The binder covered a surface of an ArsR family transcriptional regulator from Actinomycetes that ran from a helix across neighbouring strands, mixing small hydrophobic side chains with arginines and lysines.

Target sequence: MTTSPPGNGPGDLGDLGDLSGDELVRVLATLANPHRLRVVAALARERMYVSELARALGISRALLQVHLRKLEAAGLVTARVEVSQDGKAMKFYEVNRFAIELTPEAVEAAERTLTPPGDGPGGETKGSK

Starting minibinder, 63 residues with two helices: SPEKERLLRTILRLEILVLRIADIAYDIMEALNVSDGEIDSFQRGIDSINDALDEIRDEVEAD

All structures and effects described here were computed predictions, untested by experiment. Each round placed substitutions in the working design, the best binder so far; the contact partners named below all belong to the target.

Round 1 made Asp40→Asn and Gln43→Glu in the second helix. Asp40 had grazed Ser60 and Ala62, while Gln43 rested against Ala62. Predicted affinity came out behind the working design. The variant could not be placed reliably, so no new contacts explained the loss.

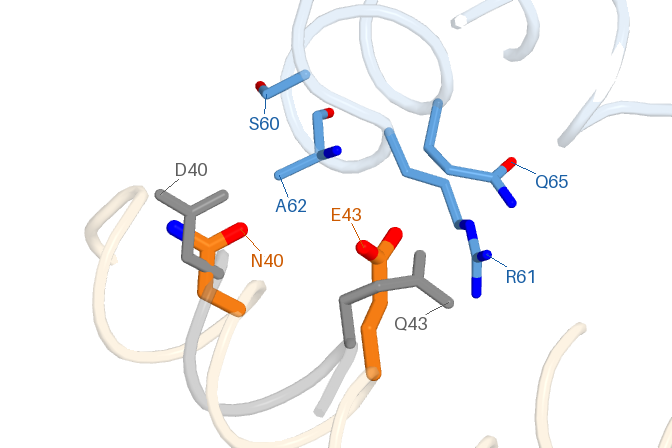
Gln43→Glu and Asp40→Asn beside target Ser60, Arg61, Ala62 and Gln65, with old side chains gray, new ones orange and target residues blue. Each close-up shows one of several predicted models, with close polar atoms joined by dashes; the text goes by what most predictions agree on, which may be fewer bonds.

Round 2 paired Gln43→Trp, at the Ala62 contact, with Asp47→Asn, at a salt bridge to Arg61. Modelled engagement was greatly reduced, and the binding geometry became uncertain. Lost charge, the bulky indole or both may have been responsible.

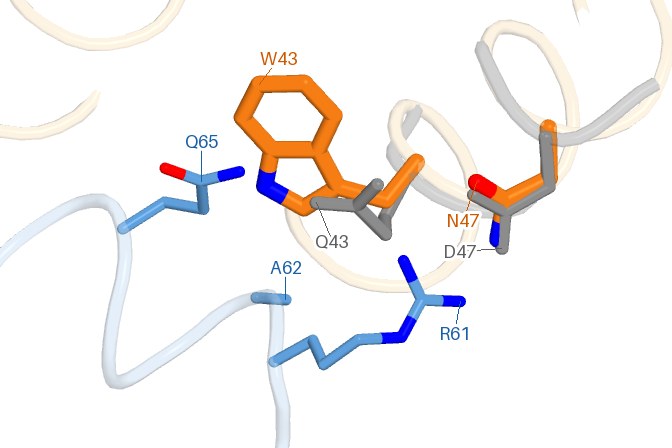
Gln43→Trp and Asp47→Asn on the earlier pose, with target Arg61, Ala62 and Gln65.

Round 3 tried Leu19→Val and Asp40→Glu. Leu19, in the first helix, had packed against Val81 and Lys91 on the strands; Asp40 skimmed Ser60 and Ala62. The prediction was that binding went sharply down. No dependable complex emerged, perhaps because the shorter valine could not reach the strands.

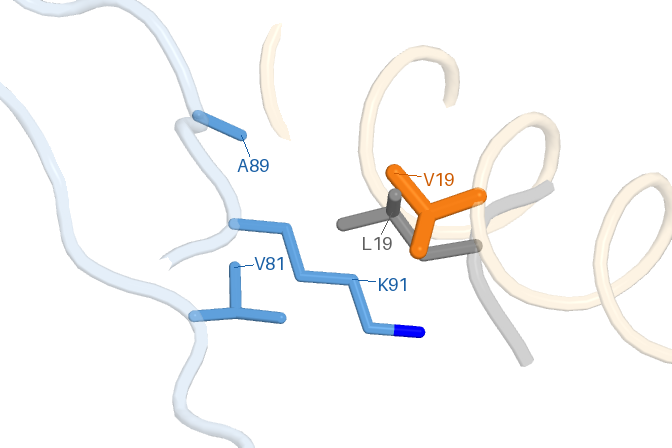
Leu19→Val with target Val81, Ala89 and Lys91.

Round 4 combined Leu19→Phe, at the same strand contact, with Asp23→Tyr. Asp23 had lain against Arg69 and formed salt bridges with it and Lys91. The binder showed a large predicted loss in affinity. Its placement was unresolved; removing the acid between these basic residues was a plausible cause, though neither substitution was tested alone.

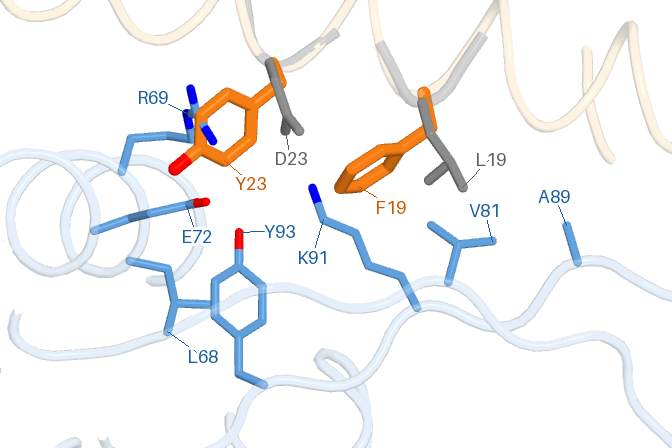
Leu19→Phe and Asp23→Tyr on the earlier pose, with target Leu68, Arg69, Glu72, Val81, Ala89, Lys91 and Tyr93.

Round 5 introduced Asp47→Tyr and Glu61→Tyr. Asp47 had paired with Arg61, and the binder's Glu61 had brushed Asp86 in a target loop. Computed affinity fell behind the working design. No clear arrangement resulted, and tyrosine's inability to balance the arginine's charge may have contributed.

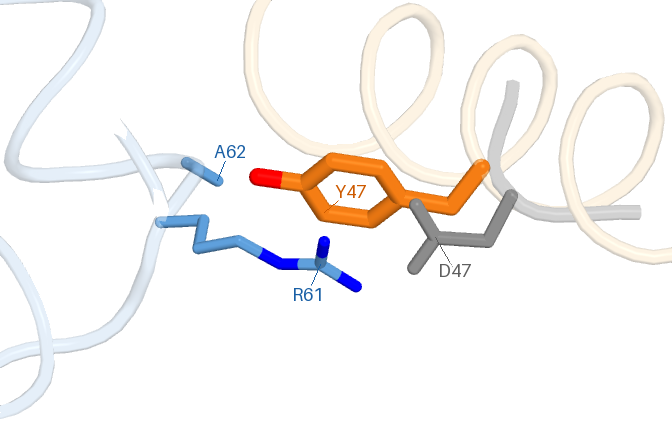
Asp47→Tyr with target Arg61 and Ala62.

Round 6 made Leu12→Asn and Asp54→Gln. Leu12 had covered Val83 and Ala89, while Asp54 formed a salt bridge with Lys88. Predicted engagement was reduced, leaving the docking in doubt. Neutral amides probably suited neither the hydrophobic patch nor the lysine.

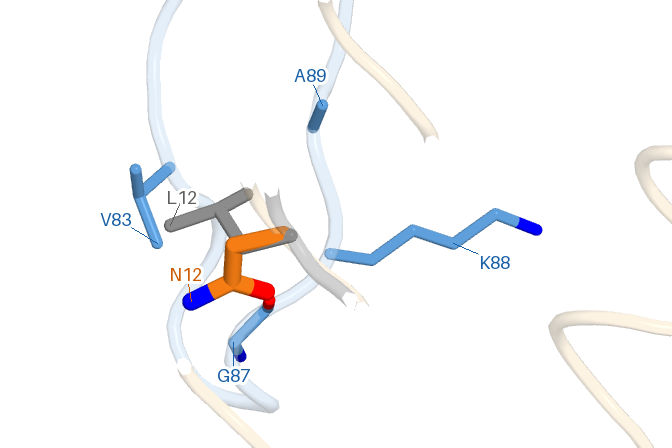
Leu12→Asn on the earlier pose, with target Val83, Gly87, Lys88 and Ala89.

Round 7 tried Ala22→Gln and Glu61→Lys. Ala22 had no lasting partner, and Glu61 lay at the edge of Asp86. The model called binding sharply up, and both substitutions entered the working design. Lys61 hydrogen-bonded to the Asp86 backbone, while Gln22 only grazed Gln65. The binder's Glu15 gained packing against Lys88, although its Asp27 and Glu30 lost packing on the target helix. Replacing an acid with a positive hydrogen-bond donor beside Asp86 seemed the likelier explanation, but Gln22 could also have helped.

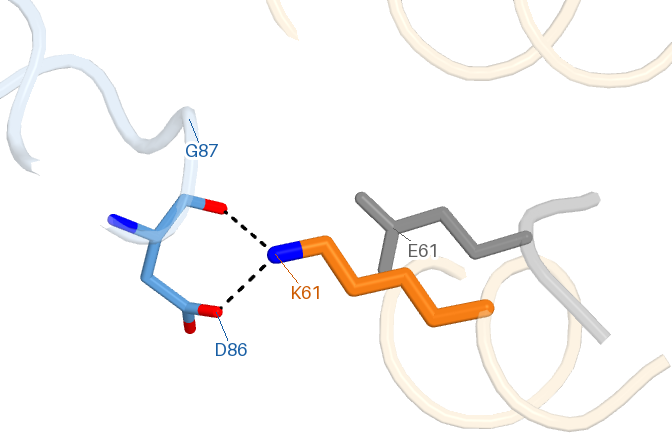
Glu61→Lys with target Asp86 and Gly87.

Round 8 paired Asp23→Tyr with Ile39→Tyr. Asp23 had bridged Arg69 and Lys91, and Ile39 sat against Val66. The variant showed a large loss in predicted affinity and no trustworthy binding mode. This second failure involving Tyr23 suggested that the acid mattered, although crowding at Val66 was also possible.

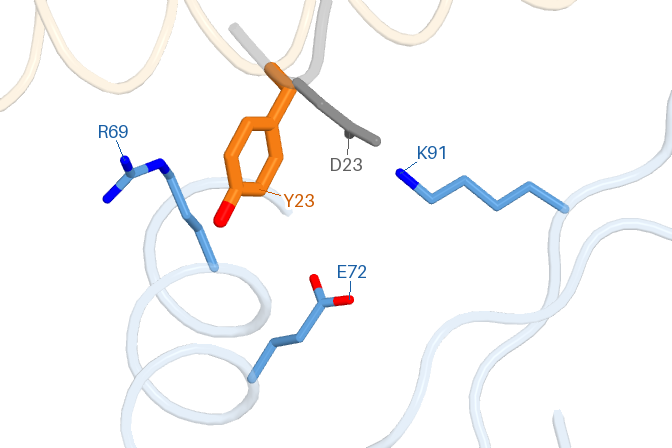
Asp23→Tyr with target Arg69, Glu72 and Lys91.

Round 9 made Ile16→Leu, at a faint contact with Ala89, and Asp47→Gln, at the Arg61 salt bridge. Expected affinity came out far behind the working design. The complex was poorly defined; neutralizing the acid looked more disruptive than exchanging hydrophobic isomers, but the effects were not separated.

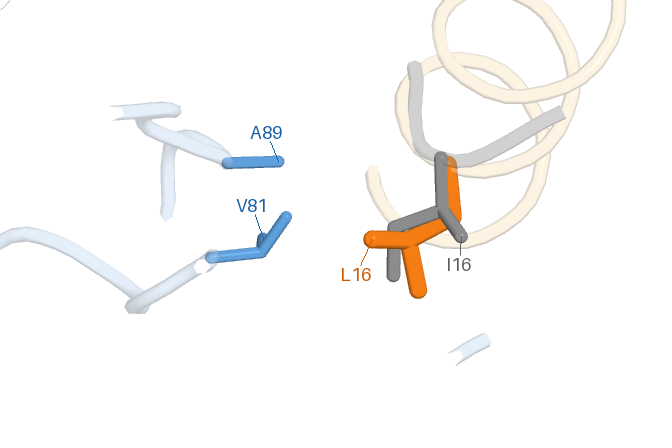
Ile16→Leu with target Val81 and Ala89.

Round 10 introduced Tyr26→Phe and Asn33→Asp. Tyr26 had lain across Gln65, Val66 and Arg69; Asn33, in the binder's loop, made no persistent contact. Modelled engagement decreased. Phe26 kept Gln65 and Arg69 but lost Val66, and Asp33 remained unengaged. The binder's Glu30 switched its salt bridge from Lys70 to Arg69, against which Asp23 no longer packed. The hydroxyl may have helped seat the ring, or the added charge may have disturbed nearby pairings.

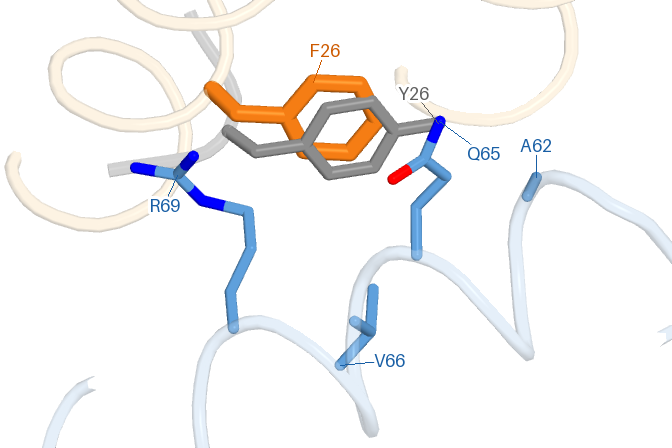
Tyr26→Phe with target Ala62, Gln65, Val66 and Arg69.

Round 11 tried Glu30→Gln and Asp63→Gln. Glu30 had formed a salt bridge with Lys70, whereas the terminal Asp63 had no regular partner. Binding was predicted to go up, and both were carried forward. Gln30 packed against Val66 and Lys70 and hydrogen-bonded to the Val66 backbone, while Tyr26 additionally reached Ala62. Gln63 stayed free. Closer packing at position 30 apparently outweighed the salt bridge, though a contribution from the terminus remained possible.

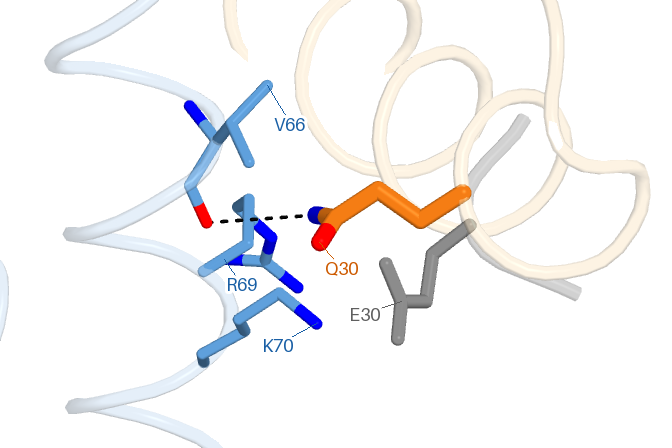
Glu30→Gln with target Val66, Arg69 and Lys70.

Round 12 combined Asp40→Phe, at the fringe of Ser60 and Ala62, with Asp47→Ser, at the Arg61 salt bridge. The binder showed a computed loss in affinity. Phe40 settled against Ala62 and Leu63, but Ser47 merely brushed Arg61 and Ala62. The binder's Asp36, Gln43 and Arg44 gained contacts, while Tyr26 lost Ala62 and Gln65, and Asp23 lost its packing against Arg69. The additions seemingly did not repay the missing salt bridge and loosened first helix.

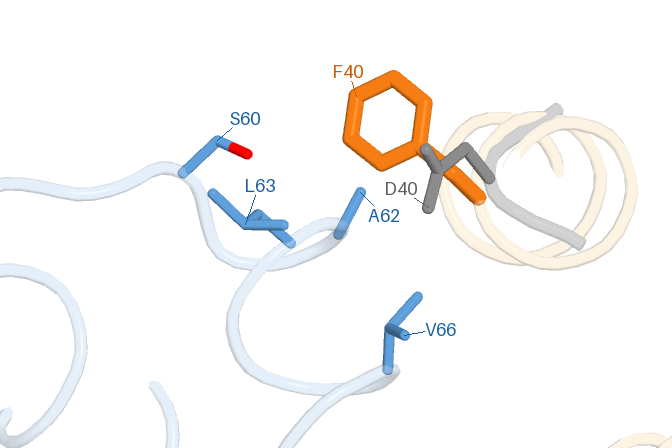
Asp40→Phe with target Ser60, Ala62, Leu63 and Val66, the old binder overlaid on the new pose.

Round 13 made Leu19→Gly and Ile39→Thr. Leu19 had covered Val81 and Lys91, and Ile39 had met Val66. Predicted affinity ended far behind the working design. No reliable fit was found, plausibly because hydrophobic surface had been stripped from both binder helices; glycine also tends to destabilize a helix.

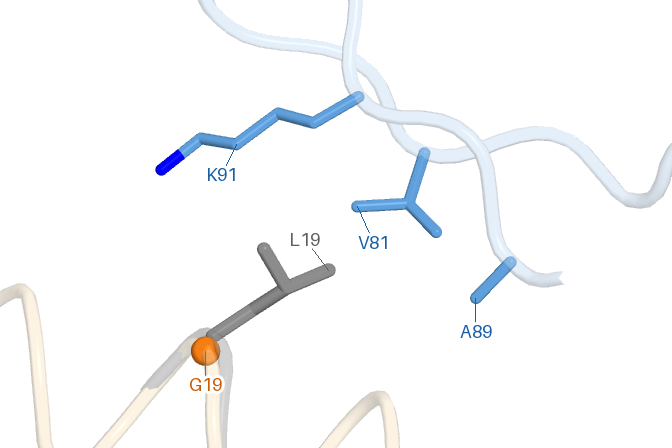
Leu19→Gly on the earlier pose, with target Val81, Ala89 and Lys91.

Round 14 paired Asp27→Glu, at a salt bridge with Arg69, and Arg57→Met, at a packing contact with Lys88. Computed engagement was greatly reduced. The binder's position became uncertain, and the contacts offered no explanation, since glutamate preserved the charge and methionine removed a like-charge pairing.

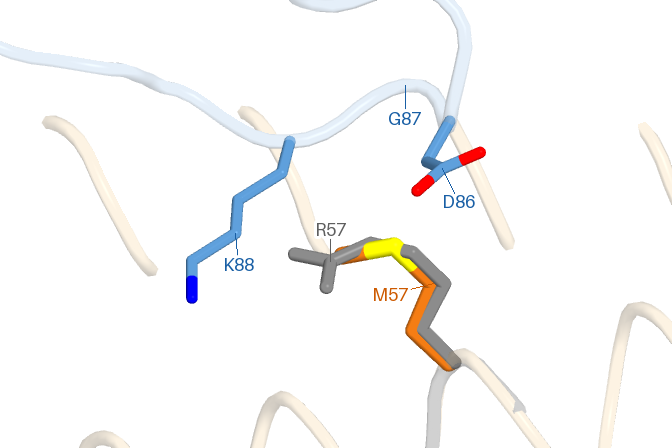
Arg57→Met on the earlier pose, with target Asp86, Gly87 and Lys88.

Round 15 tried Leu12→Trp and Asp47→Glu. Leu12 had rested on Val83 and Ala89, and Asp47 had paired with Arg61. The prediction put binding sharply down, with no well-defined complex. Tryptophan may have been too large for the patch, or glutamate too long for the original salt-bridge geometry.

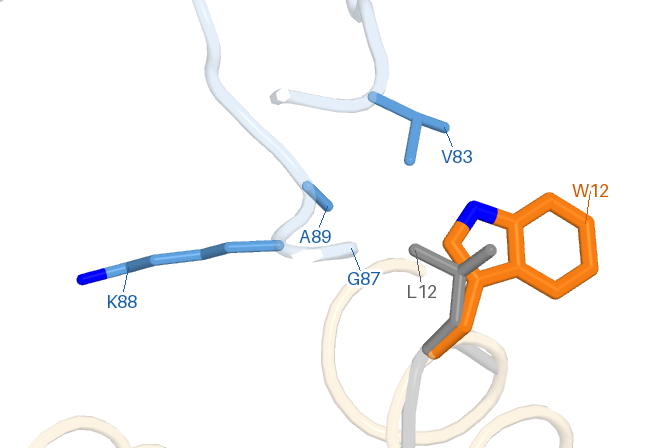
Leu12→Trp on the earlier pose, with target Val83, Gly87, Lys88 and Ala89.

Round 16 introduced Leu19→Asp and Tyr26→Leu. Leu19 had contacted Val81 and Lys91, while Tyr26 spanned Ala62, Gln65, Val66 and Arg69. The variant showed a large predicted loss in affinity. It docked differently, with Asp19 bridging to Lys70 and Leu26 against Leu63 and Val66. Putting charge on a hydrophobic contact while removing the ring probably undermined the original arrangement.

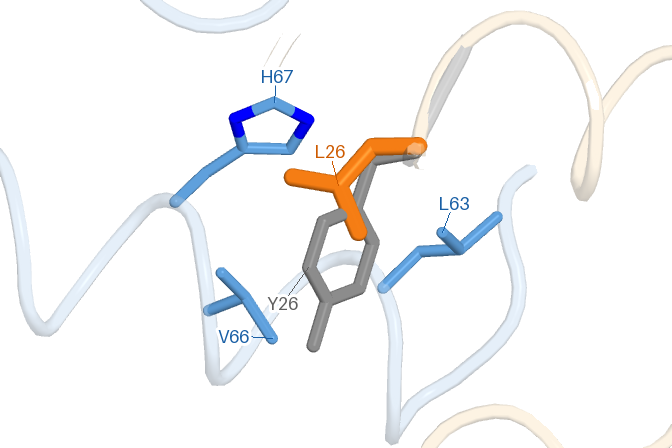
Tyr26→Leu with target Leu63, Val66 and His67, the old binder overlaid on the new pose.

Round 17 made Leu19→Phe and Gln30→Ile. Leu19 had lain on Val81 and Lys91; Gln30 had touched Val66 and Lys70, hydrogen-bonding to the former's backbone. Modelled affinity came out ahead, and both joined the working design. Phe19 retained leucine's partners and added Ala89 and Met90. Ile30 gave up the hydrogen bond but packed against Val66, Arg69 and Lys70. Broader nonpolar contact at either site could explain the gain, which also pointed to Tyr23 as the likelier problem in round 4.

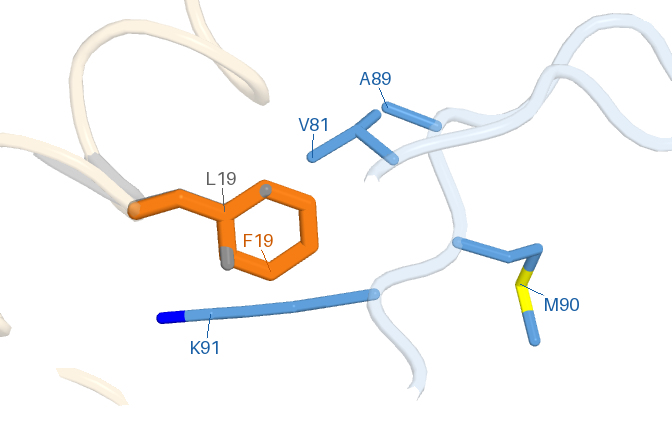
Leu19→Phe with target Val81, Ala89, Met90 and Lys91.

Round 18 combined Tyr26→Ala and Gln43→Met. Tyr26 had covered Ala62, Gln65, Val66 and Arg69, and Gln43 had leaned on Arg61 and Ala62. Predicted engagement dropped steeply. Ala26 reached only Val66 and Arg69, while Met43 traded Arg61 for Gln65. Losing the ring's coverage of the target helix was a likely cause, although methionine may have shared the blame.

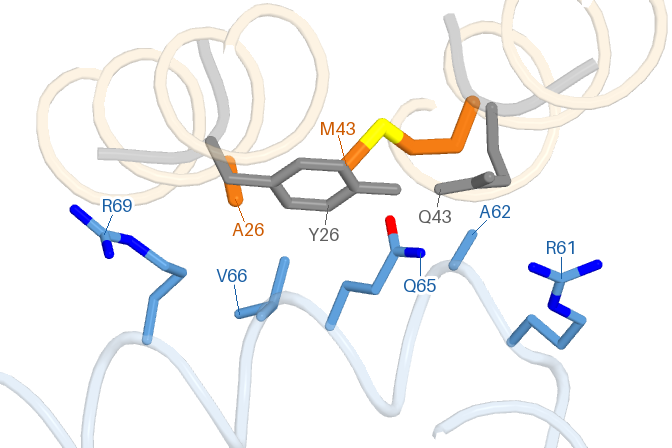
Tyr26→Ala and Gln43→Met with target Arg61, Ala62, Gln65, Val66 and Arg69.

The best design overall came from round 17, with a confidently modelled interface and far better predicted binding than the start. Its net substitutions were Leu19→Phe, Ala22→Gln, Glu30→Ile, Glu61→Lys and Asp63→Gln.

Final sequence: SPEKERLLRTILRLEILVFRIQDIAYDIMIALNVSDGEIDSFQRGIDSINDALDEIRDEVKAQ

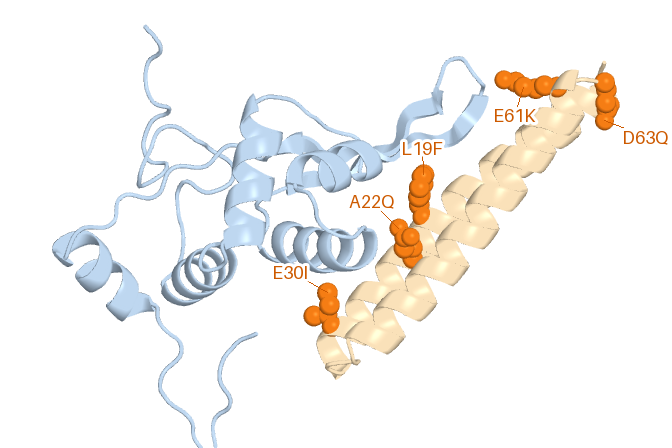
The whole final complex, target pale blue and binder pale orange, with side chains that differ from the start as orange spheres.

Read with the caution that substitutions came in pairs, the predictions favored well-fitted hydrophobic contacts supported by short acids. On the target's strands, they favored the binder's Leu12 over Val83 and Ala89, Glu15 hydrogen-bonding to the Ala89 backbone, and a large nonpolar Phe19 over Val81 and Lys91. Around Val66 on the target's helix, they favored Tyr26, Ile30 and Ile39, with Gln43 against Ala62. Aspartates at binder positions 23, 27, 47 and 54 met the target's arginines and lysines, while the binder's Arg57 lay along Lys88 and its Lys61 reached the Asp86 backbone. The predictions disfavored variants that shrank or charged position 19, replaced Tyr26, put polar or bulky aromatic residues at 12 or 39, or altered those aspartates, even to glutamate.